The starting design is an 87-residue, four-helix minibinder that sits against a helical surface of a DH domain-containing protein from Rhabditida. The target sequence may represent just one domain of that protein.

Target sequence: MISQYYCFFQEDYAANLIEESGKNCTETHLTEGEFGTDDLHYLIDFDMAFLGDQPAAYQKHIENIRKEYAHLDDAEYNSQRLKILELFLQIPNIFATKELRERYEEQARKNILNEIDQLSSYKTT

Starting design: PSPAELRQLRIEVIARIAKRMLIRFIERAEPEDEEVVEFLRRLLNLSSNELYAYLERIAREKGLEPIPSHAIGMLIVEAIAQFLESQ

Here is the predicted structure of the unmutated complex.
């Protein structure tokens, strides 16, 4: 009984995410000065807001992320993490919405660069 | 924007998304789900702040503060489970 409700609400979330991707989600991230205004733009931005937290809070977040991937050894984790972080740096806008981009974009890029430096230095030990 | 303004924006966005999910379920509900449907209609009648606070209480019980985007559906299901246990 509960599992059928779970299936419905998870499928509904996935369907909305797919629909939003087809409504210029990539435009908001790829075009400087372009902003998304839909609720799903905000929802995704709020999920990403931790990237722009103050450095101490960011450090706690990445420690928690490492724990979620405990099944990967350090070399595997670091390789995958670096790929993701470098992708964020390559796109013009990490955040889709005006409000979250103004609040978090600059600090997020600083945090990502610092984490890349940490991950790159792992090989020297 | 100020931290308070971002918090209110988050509340409004999450409440709107949750309400749209509730509406979609109700539109497709089977007759045997009528008790759940009536519960969800009561959630739809809440204000954005009231609905967010309801979901935030459940999220806090599960260590999910602030409410992550992927958890809205799971929180609705947990609300349904708590409702059904109370019947």
């Amino acid at each position: 009984m509960i599992s059928q409700y779970y299936c419905f609400f998870q499928e509904d979330y996935a369907a909305n995410l797919i629909e939003e991707s087809g409504k210029n989600c990539t435009e908001t991230h790829l075009t400087e000065g372009e902003f998304g205004t839909d609720d799903l733009h905000y929802l995704i931005d709020f999920d990403m807001a931790f990237l722009g937290d103050q450095p101490a809070a960011y450090q706690k977040h990445i420690e928690n992320i490492r724990k979620e991937y405990a099944h990967l050894d350090d070399a595997e984790y670091n390789s995958q993490r670096l790929k993701i972080l470098e992708l964020f740096l390559q796109i013009p806008n990490i955040f889709a919405t005006k409000e979250l981009r103004e609040r978090y974009e600059e600090q997020a890029r600083k945090n990502i660069l610092n984490e890349i430096d940490q991950l790159s230095s792992y090989k020297t030990t | 924007p100020s931290p308070a303004e971002l918090r209110q924006l988050r509340i409004e966005v999450i409440a709107r998304i949750a309400k749209r999910m509730l509406i979609r379920f109700i539109e497709r509900a089977e007759p045997e789900d009528e008790e759940v449907v009536e519960f969800l209609r009561r959630l739809l009648n809440l204000s954005s702040n009231e609905l967010y606070a309801y979901l935030e209480r459940i999220a806090r019980e599960k260590g999910l503060e602030p409410i992550p985007s992927h958890a809205i559906g799971m929180l609705i299901v947990e609300a349904i489970a708590q409702f059904l246990e109370s019947q």

All structures and changes in binding described here come from computation, not measurement.

Binder helix 1 runs along the site. Near its start, Leu6 meets target Leu100, Arg103 and Tyr104. Binder Leu9, Arg10, Val13 and Ile17 then cover the target helix bearing Asp39, Tyr42, Leu43 and Phe46. Binder Arg16 and Arg20 form salt bridges with target Asp39, and binder Arg24 forms one with target Asp12. Binder Phe25 lies against target Tyr5, Phe8 and Phe9.

On binder helix 4, Ser69 hydrogen-bonds to target Tyr13 and Asp47, while Val77 nestles among target Ile2, Tyr5, Tyr6 and Phe9. Each variant is made from and compared with the reference, meaning the best design so far, which is initially the starting design.

## Variant 1: p.Arg16His

Binder Arg16, in helix 1, lies against target Asp39 and forms a salt bridge with it. Histidine is predicted to render the binder far less sticky toward the target, and the reference stands. No reliable bound arrangement emerges. Histidine is shorter and mostly uncharged, so it probably cannot maintain the pairing with the aspartate.

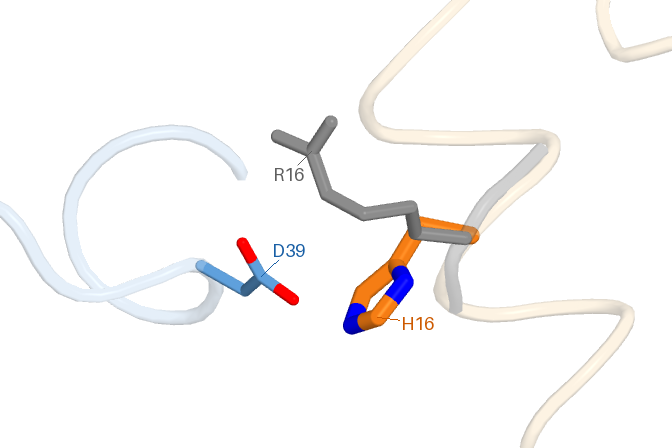
Close-up of p.Arg16His and target Asp39, with the old side chain in gray, the new one in orange and the target residue in blue. Here and below, any dashes link polar atoms that lie close in one sampled model; the text goes by what most predictions agree on, which may be fewer bonds.

## Variant 2: p.Pro3Asp

Binder Pro3, at the start of helix 1, has no lasting contact with the target. Aspartate leaves the modelled hold tighter than that of the reference and is carried forward. Binder Asp3 forms a salt bridge with target Arg103, and this added charge pair at the edge of the site likely explains the gain.

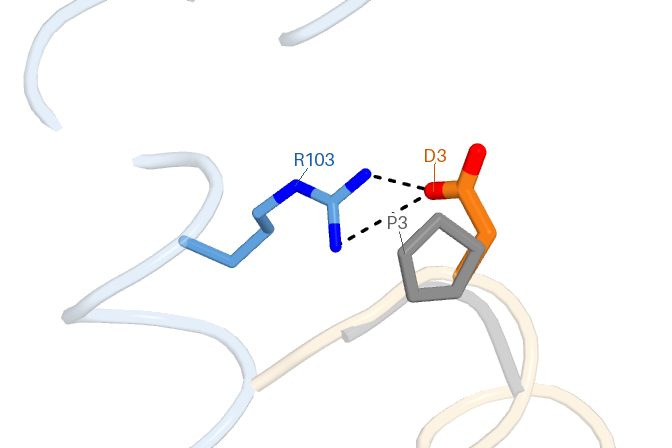
Close-up of p.Pro3Asp with target Arg103.

## Variant 3: p.Glu35Pro

Binder Glu35, in helix 2, does not consistently touch the target. The proline variant roughly matches the reference in predicted binding and is not kept. Proline makes no regular contact either. Nearby, binder Asp33 stops resting against target Tyr5, apparently at little cost.

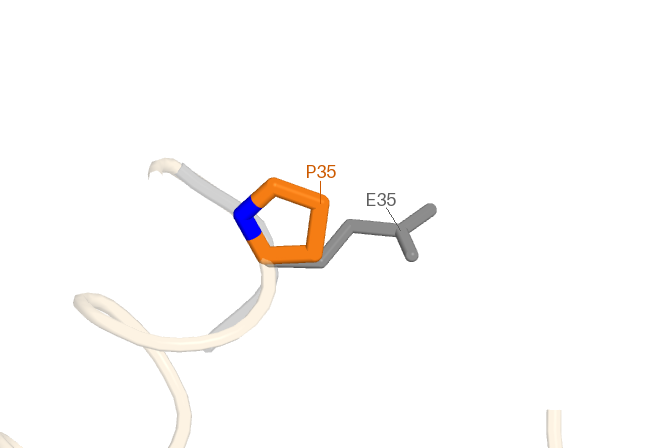
Close-up of p.Glu35Pro, with no target residue near enough to draw.

## Variant 4: p.Ser69Ile

Binder Ser69, in helix 4, touches target Leu43 and hydrogen-bonds to target Asp47 through both side chain and backbone. With isoleucine, computed binding decreases, so serine stays. Ile69 contacts target Leu43 and Phe46 and makes a backbone hydrogen bond to target Tyr13. However, the Asp47 bonds disappear and binder Ile72 leaves target Leu43. The added nonpolar contact seems not to repay the loss of a small polar residue.

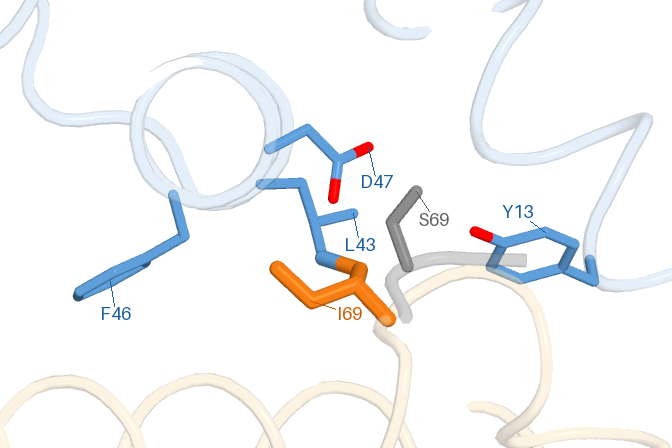
Close-up of p.Ser69Ile with target Tyr13, Leu43, Phe46 and Asp47.

## Variant 5: p.Glu30Ser

Binder Glu30 occupies a loop and has no regular partner on the target. In the prediction, serine makes the binder neither appreciably more nor less sticky, and it is not adopted. It also finds no partner, which fits the neutral result.

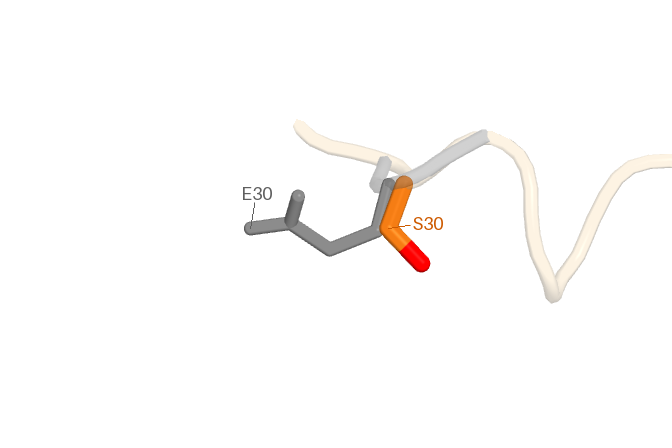
Close-up of p.Glu30Ser, with no target residue within drawing range.

## Variant 6: p.Tyr54Arg

Binder Tyr54, in helix 3, makes no sustained contact with the target. Arginine tightens the predicted hold and joins the reference. Arg54 does not engage the target either, so the contacts do not explain the gain. One possibility is longer-range attraction to the target's acidic residues.

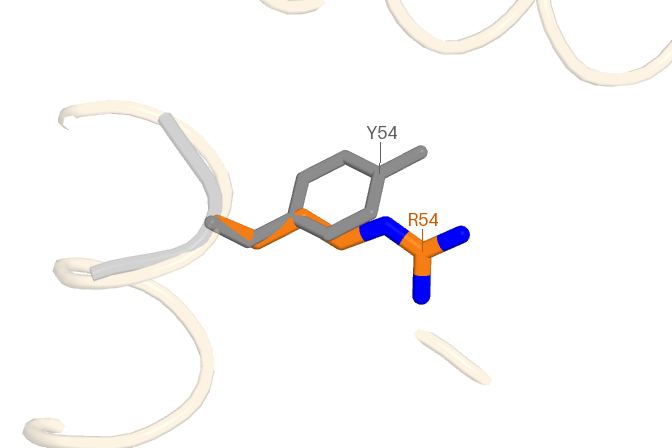
Close-up of p.Tyr54Arg, with no target residue close enough to show.

## Variant 7: p.Arg16Glu

This replacement reverses the charge of binder Arg16, the salt-bridge partner of target Asp39. The variant falls far short of the reference in predicted binding and is dropped. Its placement on the target is too uncertain to assign contacts. Glutamate presumably turns attraction to the aspartate into repulsion.

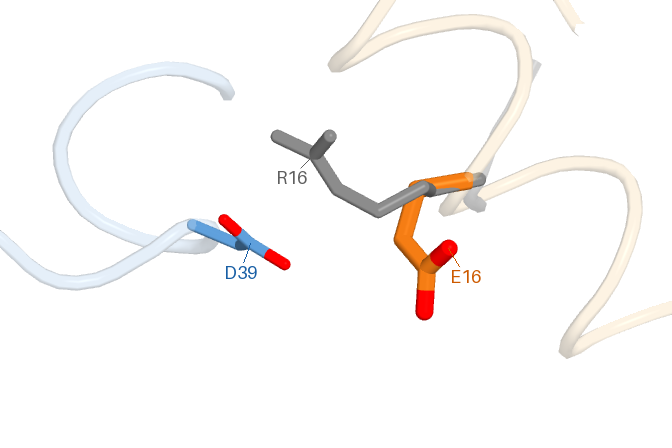
Close-up of p.Arg16Glu with target Asp39.

## Variant 8: p.Leu22Met

Binder Leu22, in helix 1, rests against target Phe9. Methionine brings an increase in computed binding and is carried forward. Met22 only grazes that ring, and binder Ile80 loses contact with target Ile2, so the contacts offer no clear explanation. The flexible, unbranched side chain may let neighboring residues settle more comfortably.

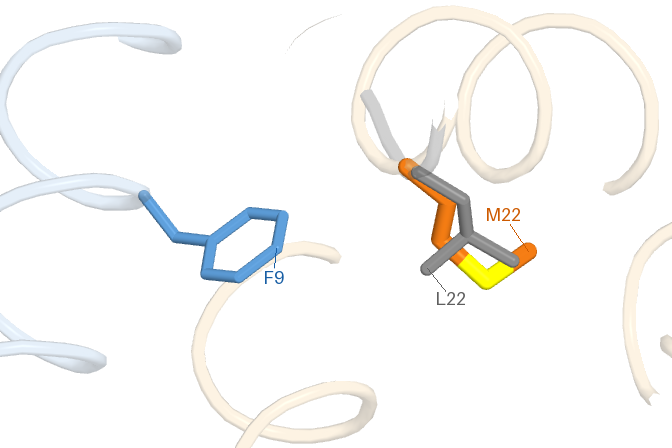
Close-up of p.Leu22Met with target Phe9.

## Variant 9: p.Arg16Val

Binder Arg16 still pairs with target Asp39 in the updated reference. Valine is expected to make the binder much less sticky, and arginine stays. Again, no dependable bound structure results. Histidine, glutamate and valine differ widely, so their shared lack of a long, positively charged side chain is the likeliest cause.

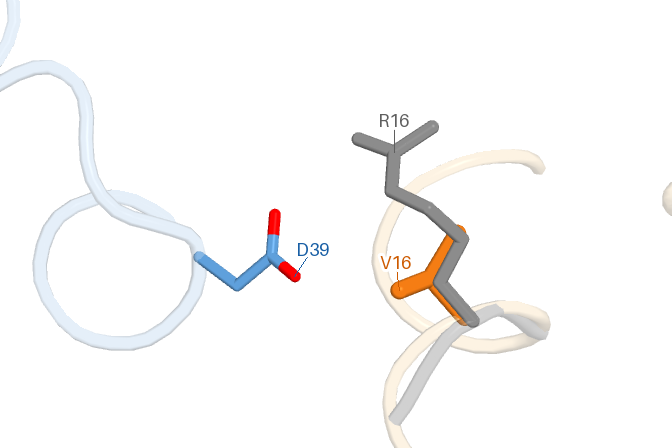
Close-up of p.Arg16Val with target Asp39.

## Variant 10: p.Glu30Ser

This loop replacement returns in a binder that now carries Arg54 and Met22, with Glu30 still lacking a target partner. It leaves the modelled hold about as it was, and the reference is unchanged. Serine again makes no lasting contact, suggesting that the choice between these residues matters little in either background.

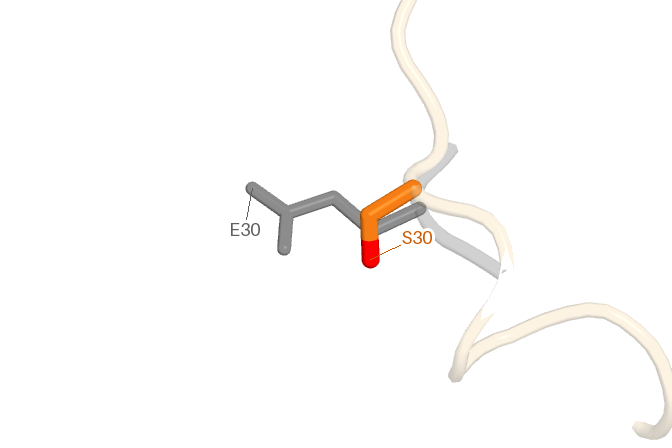
Close-up of p.Glu30Ser, with no target residue near enough to draw.

## Variant 11: p.Gln82Glu

Binder Gln82, late in helix 4, has no persistent target contact. The glutamate variant is about level with the reference in predicted binding and is not retained. Glu82 likewise stays out of the interface, where its charge probably has little influence.

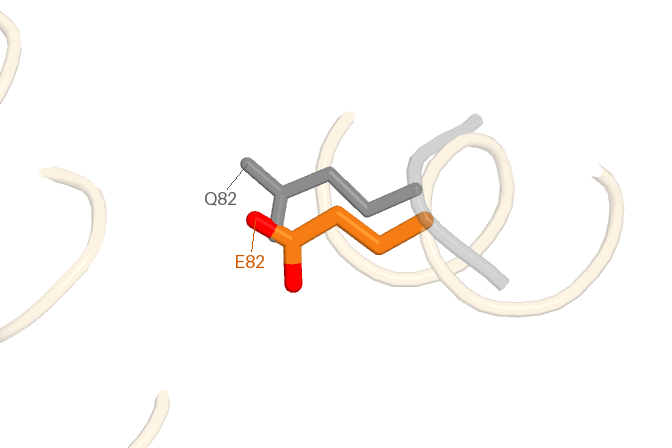
Close-up of p.Gln82Glu, with no target residue within drawing range.

## Variant 12: p.Ile72Val

Binder Ile72, in helix 4, leans on target Leu43. The computed change with valine is a large decrease in binding, so isoleucine remains. Val72 has no stable target contact, although binder Ile14 now touches target Leu43. Valine is just one carbon smaller, but that extra reach appears to matter for closing the hydrophobic contact.

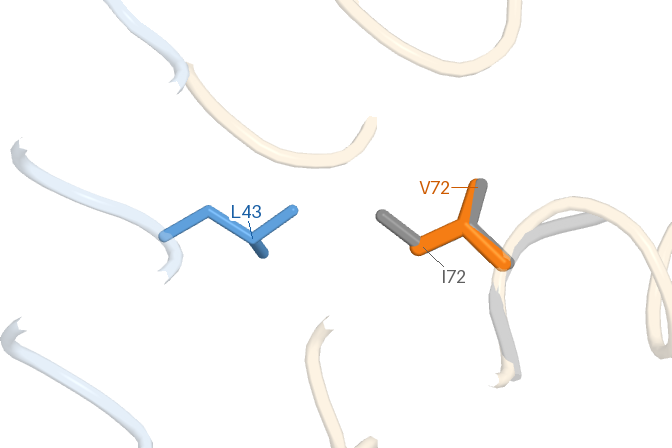
Close-up of p.Ile72Val with target Leu43.

## Variant 13: p.Leu9Phe

Binder Leu9, in helix 1, fits against target Tyr42, Phe46 and Glu99. Phenylalanine renders the binder far less sticky in the prediction and is set aside. It keeps only the contact with target Glu99. The larger, rigid ring probably cannot sit against the target's aromatic side chains as leucine does.

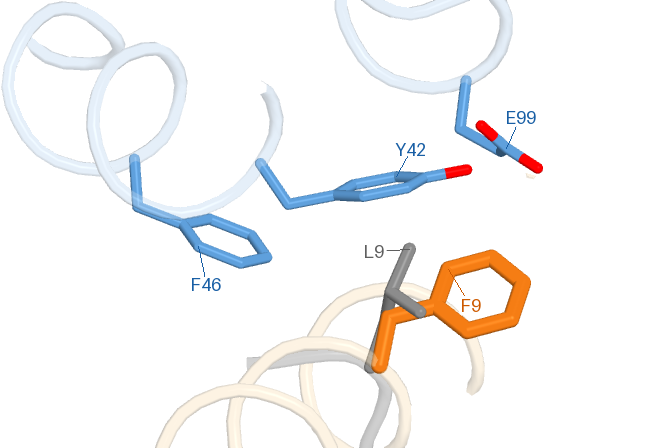
Close-up of p.Leu9Phe with target Tyr42, Phe46 and Glu99.

## Variant 14: p.Val13Ile

Binder Val13, midway along helix 1, touches target Asp39 and Tyr42. Isoleucine leaves the predicted hold looser than that of the reference and is not kept. It retains the same partners, while binder Met21 loses contact with target Tyr13. The extra carbon may crowd a snug site and nudge the helix.

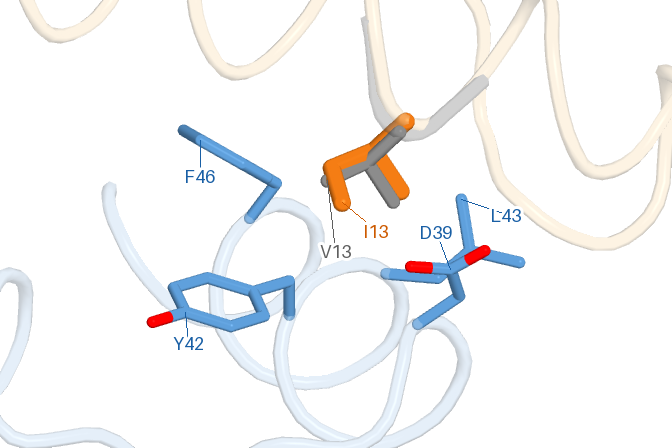
Close-up of p.Val13Ile with target Asp39, Tyr42, Leu43 and Phe46.

## Variant 15: p.Ala81Glu

Binder Ala81, in helix 4, sits against target Ile2. The glutamate variant greatly underperforms the reference in modelled binding, so alanine stays. Glu81 instead touches and hydrogen-bonds to target Ser3. Binder Ser69 gains a backbone hydrogen bond to target Tyr13, and binder Ile80 reaches target Phe9, but binder Asp33 and Met74 lose their packing against target Tyr5 and Tyr6, respectively. A long, charged side chain seems poorly suited to this close nonpolar contact.

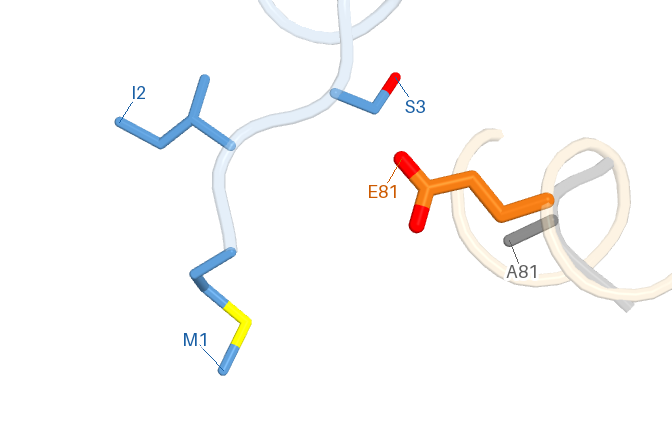
Close-up of p.Ala81Glu with target Met1, Ile2 and Ser3.

## Variant 16: p.Val13Trp

Tryptophan replaces binder Val13, which lies against target Asp39 and Tyr42. Computed binding drops sharply, and the reference stands. Trp13 contacts target Tyr42, Leu43 and Phe46 and hydrogen-bonds to the backbone of target Asp39.

Binder Ile17 trades target Leu43 for target Tyr13, and binder Ile80 gains target Phe9. Meanwhile, binder Leu6 loses target Leu100, and binder Ser69 loses its hydrogen bond to target Tyr13. As with isoleucine, added bulk here appears to disturb the fit elsewhere.

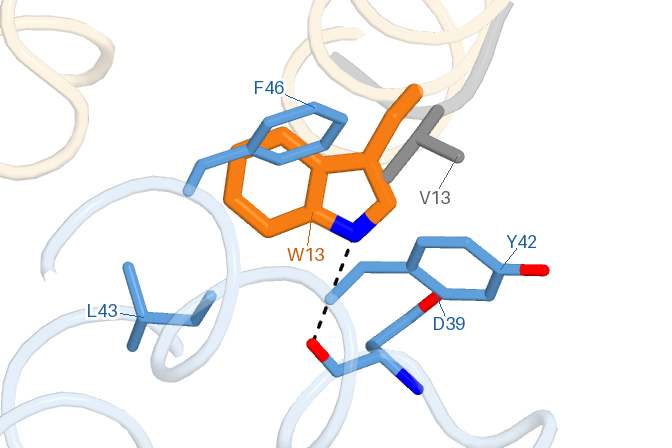
Close-up of p.Val13Trp with target Asp39, Tyr42, Leu43 and Phe46.

## Variant 17: p.Arg10Tyr

Binder Arg10, in helix 1, lies against target Phe46. Tyrosine is predicted to make the binder far less sticky and is not adopted. Tyr10 still touches that ring, and binder Arg16 adds packing against target Asp39, so the contacts leave the loss unexplained. Arginine's positive charge may be useful beside an aromatic ring on an acidic surface.

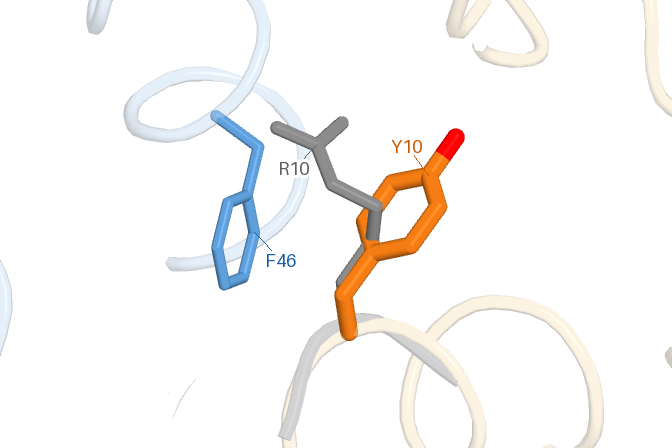
Close-up of p.Arg10Tyr with target Phe46.

## Variant 18: p.Leu9Pro

Proline takes the place of binder Leu9, which contacts target Tyr42, Phe46 and Glu99. The modelled hold becomes far looser, and leucine remains. The binder cannot be placed reliably on the target. Like phenylalanine, proline probably fails to reproduce leucine's fit, and its lack of a backbone amide hydrogen may also disrupt helix 1.

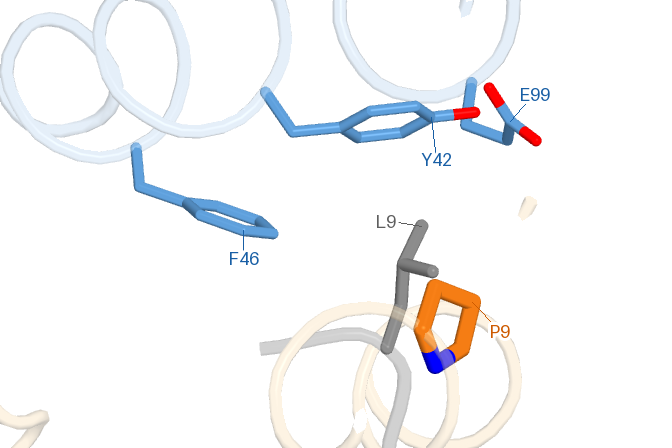
Close-up of p.Leu9Pro with target Tyr42, Phe46 and Glu99.

## Variant 19: p.Ser69Pro

In the reference, binder Ser69 hydrogen-bonds to target Tyr13 and Asp47 and touches target Leu43. The proline variant trails far behind in predicted binding and is dropped. Pro69 rests against target Leu43 and Asp47 without any of those hydrogen bonds. Proline has neither a hydroxyl nor a backbone donor, and together with the isoleucine result this suggests that bonding to Asp47 matters.

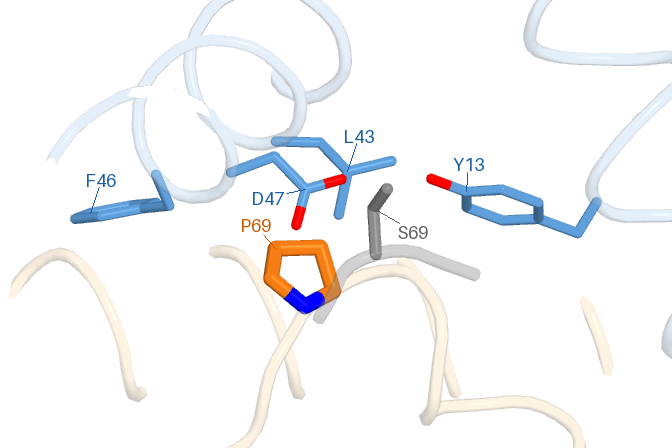
Close-up of p.Ser69Pro with target Tyr13, Leu43, Phe46 and Asp47.

## The best design and what the target favors

The best design combines p.Pro3Asp, p.Leu22Met and p.Tyr54Arg. Its predicted binding is far better than that of the start, and its interface is modelled with confidence.

Final design: PSDAELRQLRIEVIARIAKRMMIRFIERAEPEDEEVVEFLRRLLNLSSNELYARLERIAREKGLEPIPSHAIGMLIVEAIAQFLESQ

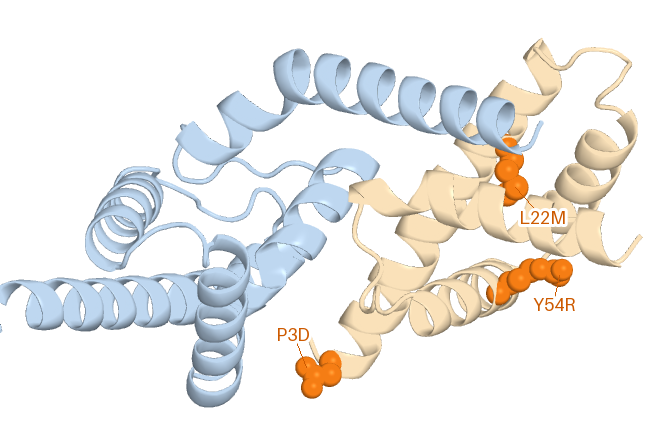
The whole final complex, with the target in pale blue, the binder in pale orange and the side chains that differ from the start as orange spheres.

The predictions favor an interface carried by binder helices 1 and 4, with well-placed polar residues. These are arginine at binder position 16 for target Asp39, serine at 69 for target Asp47 and Tyr13, and aspartate at 3 for target Arg103. They also favor binder Arg10, Met22 and Arg54, for reasons the contacts do not establish.

At the nonpolar contacts, the predictions favor a close match of size and shape. Binder position 9 suits leucine against target Tyr42 and Phe46, and position 13 suits compact valine. Position 72 benefits from isoleucine's reach to target Leu43, and position 81 from a small alanine beside target Ile2. Binder Leu6, Ile17, Phe25 and Val77 supply further hydrophobic packing, although no variant tests them.

The replacements at binder positions 30, 35 and 82, which lack regular target contacts, make little predicted difference. The changes to avoid, according to the predictions, are removing arginine at 10 or 16, adding bulk at 9 or 13, shortening 72, placing a long acidic side chain at 81, putting proline at 9, and giving up serine's hydrogen bonds at 69.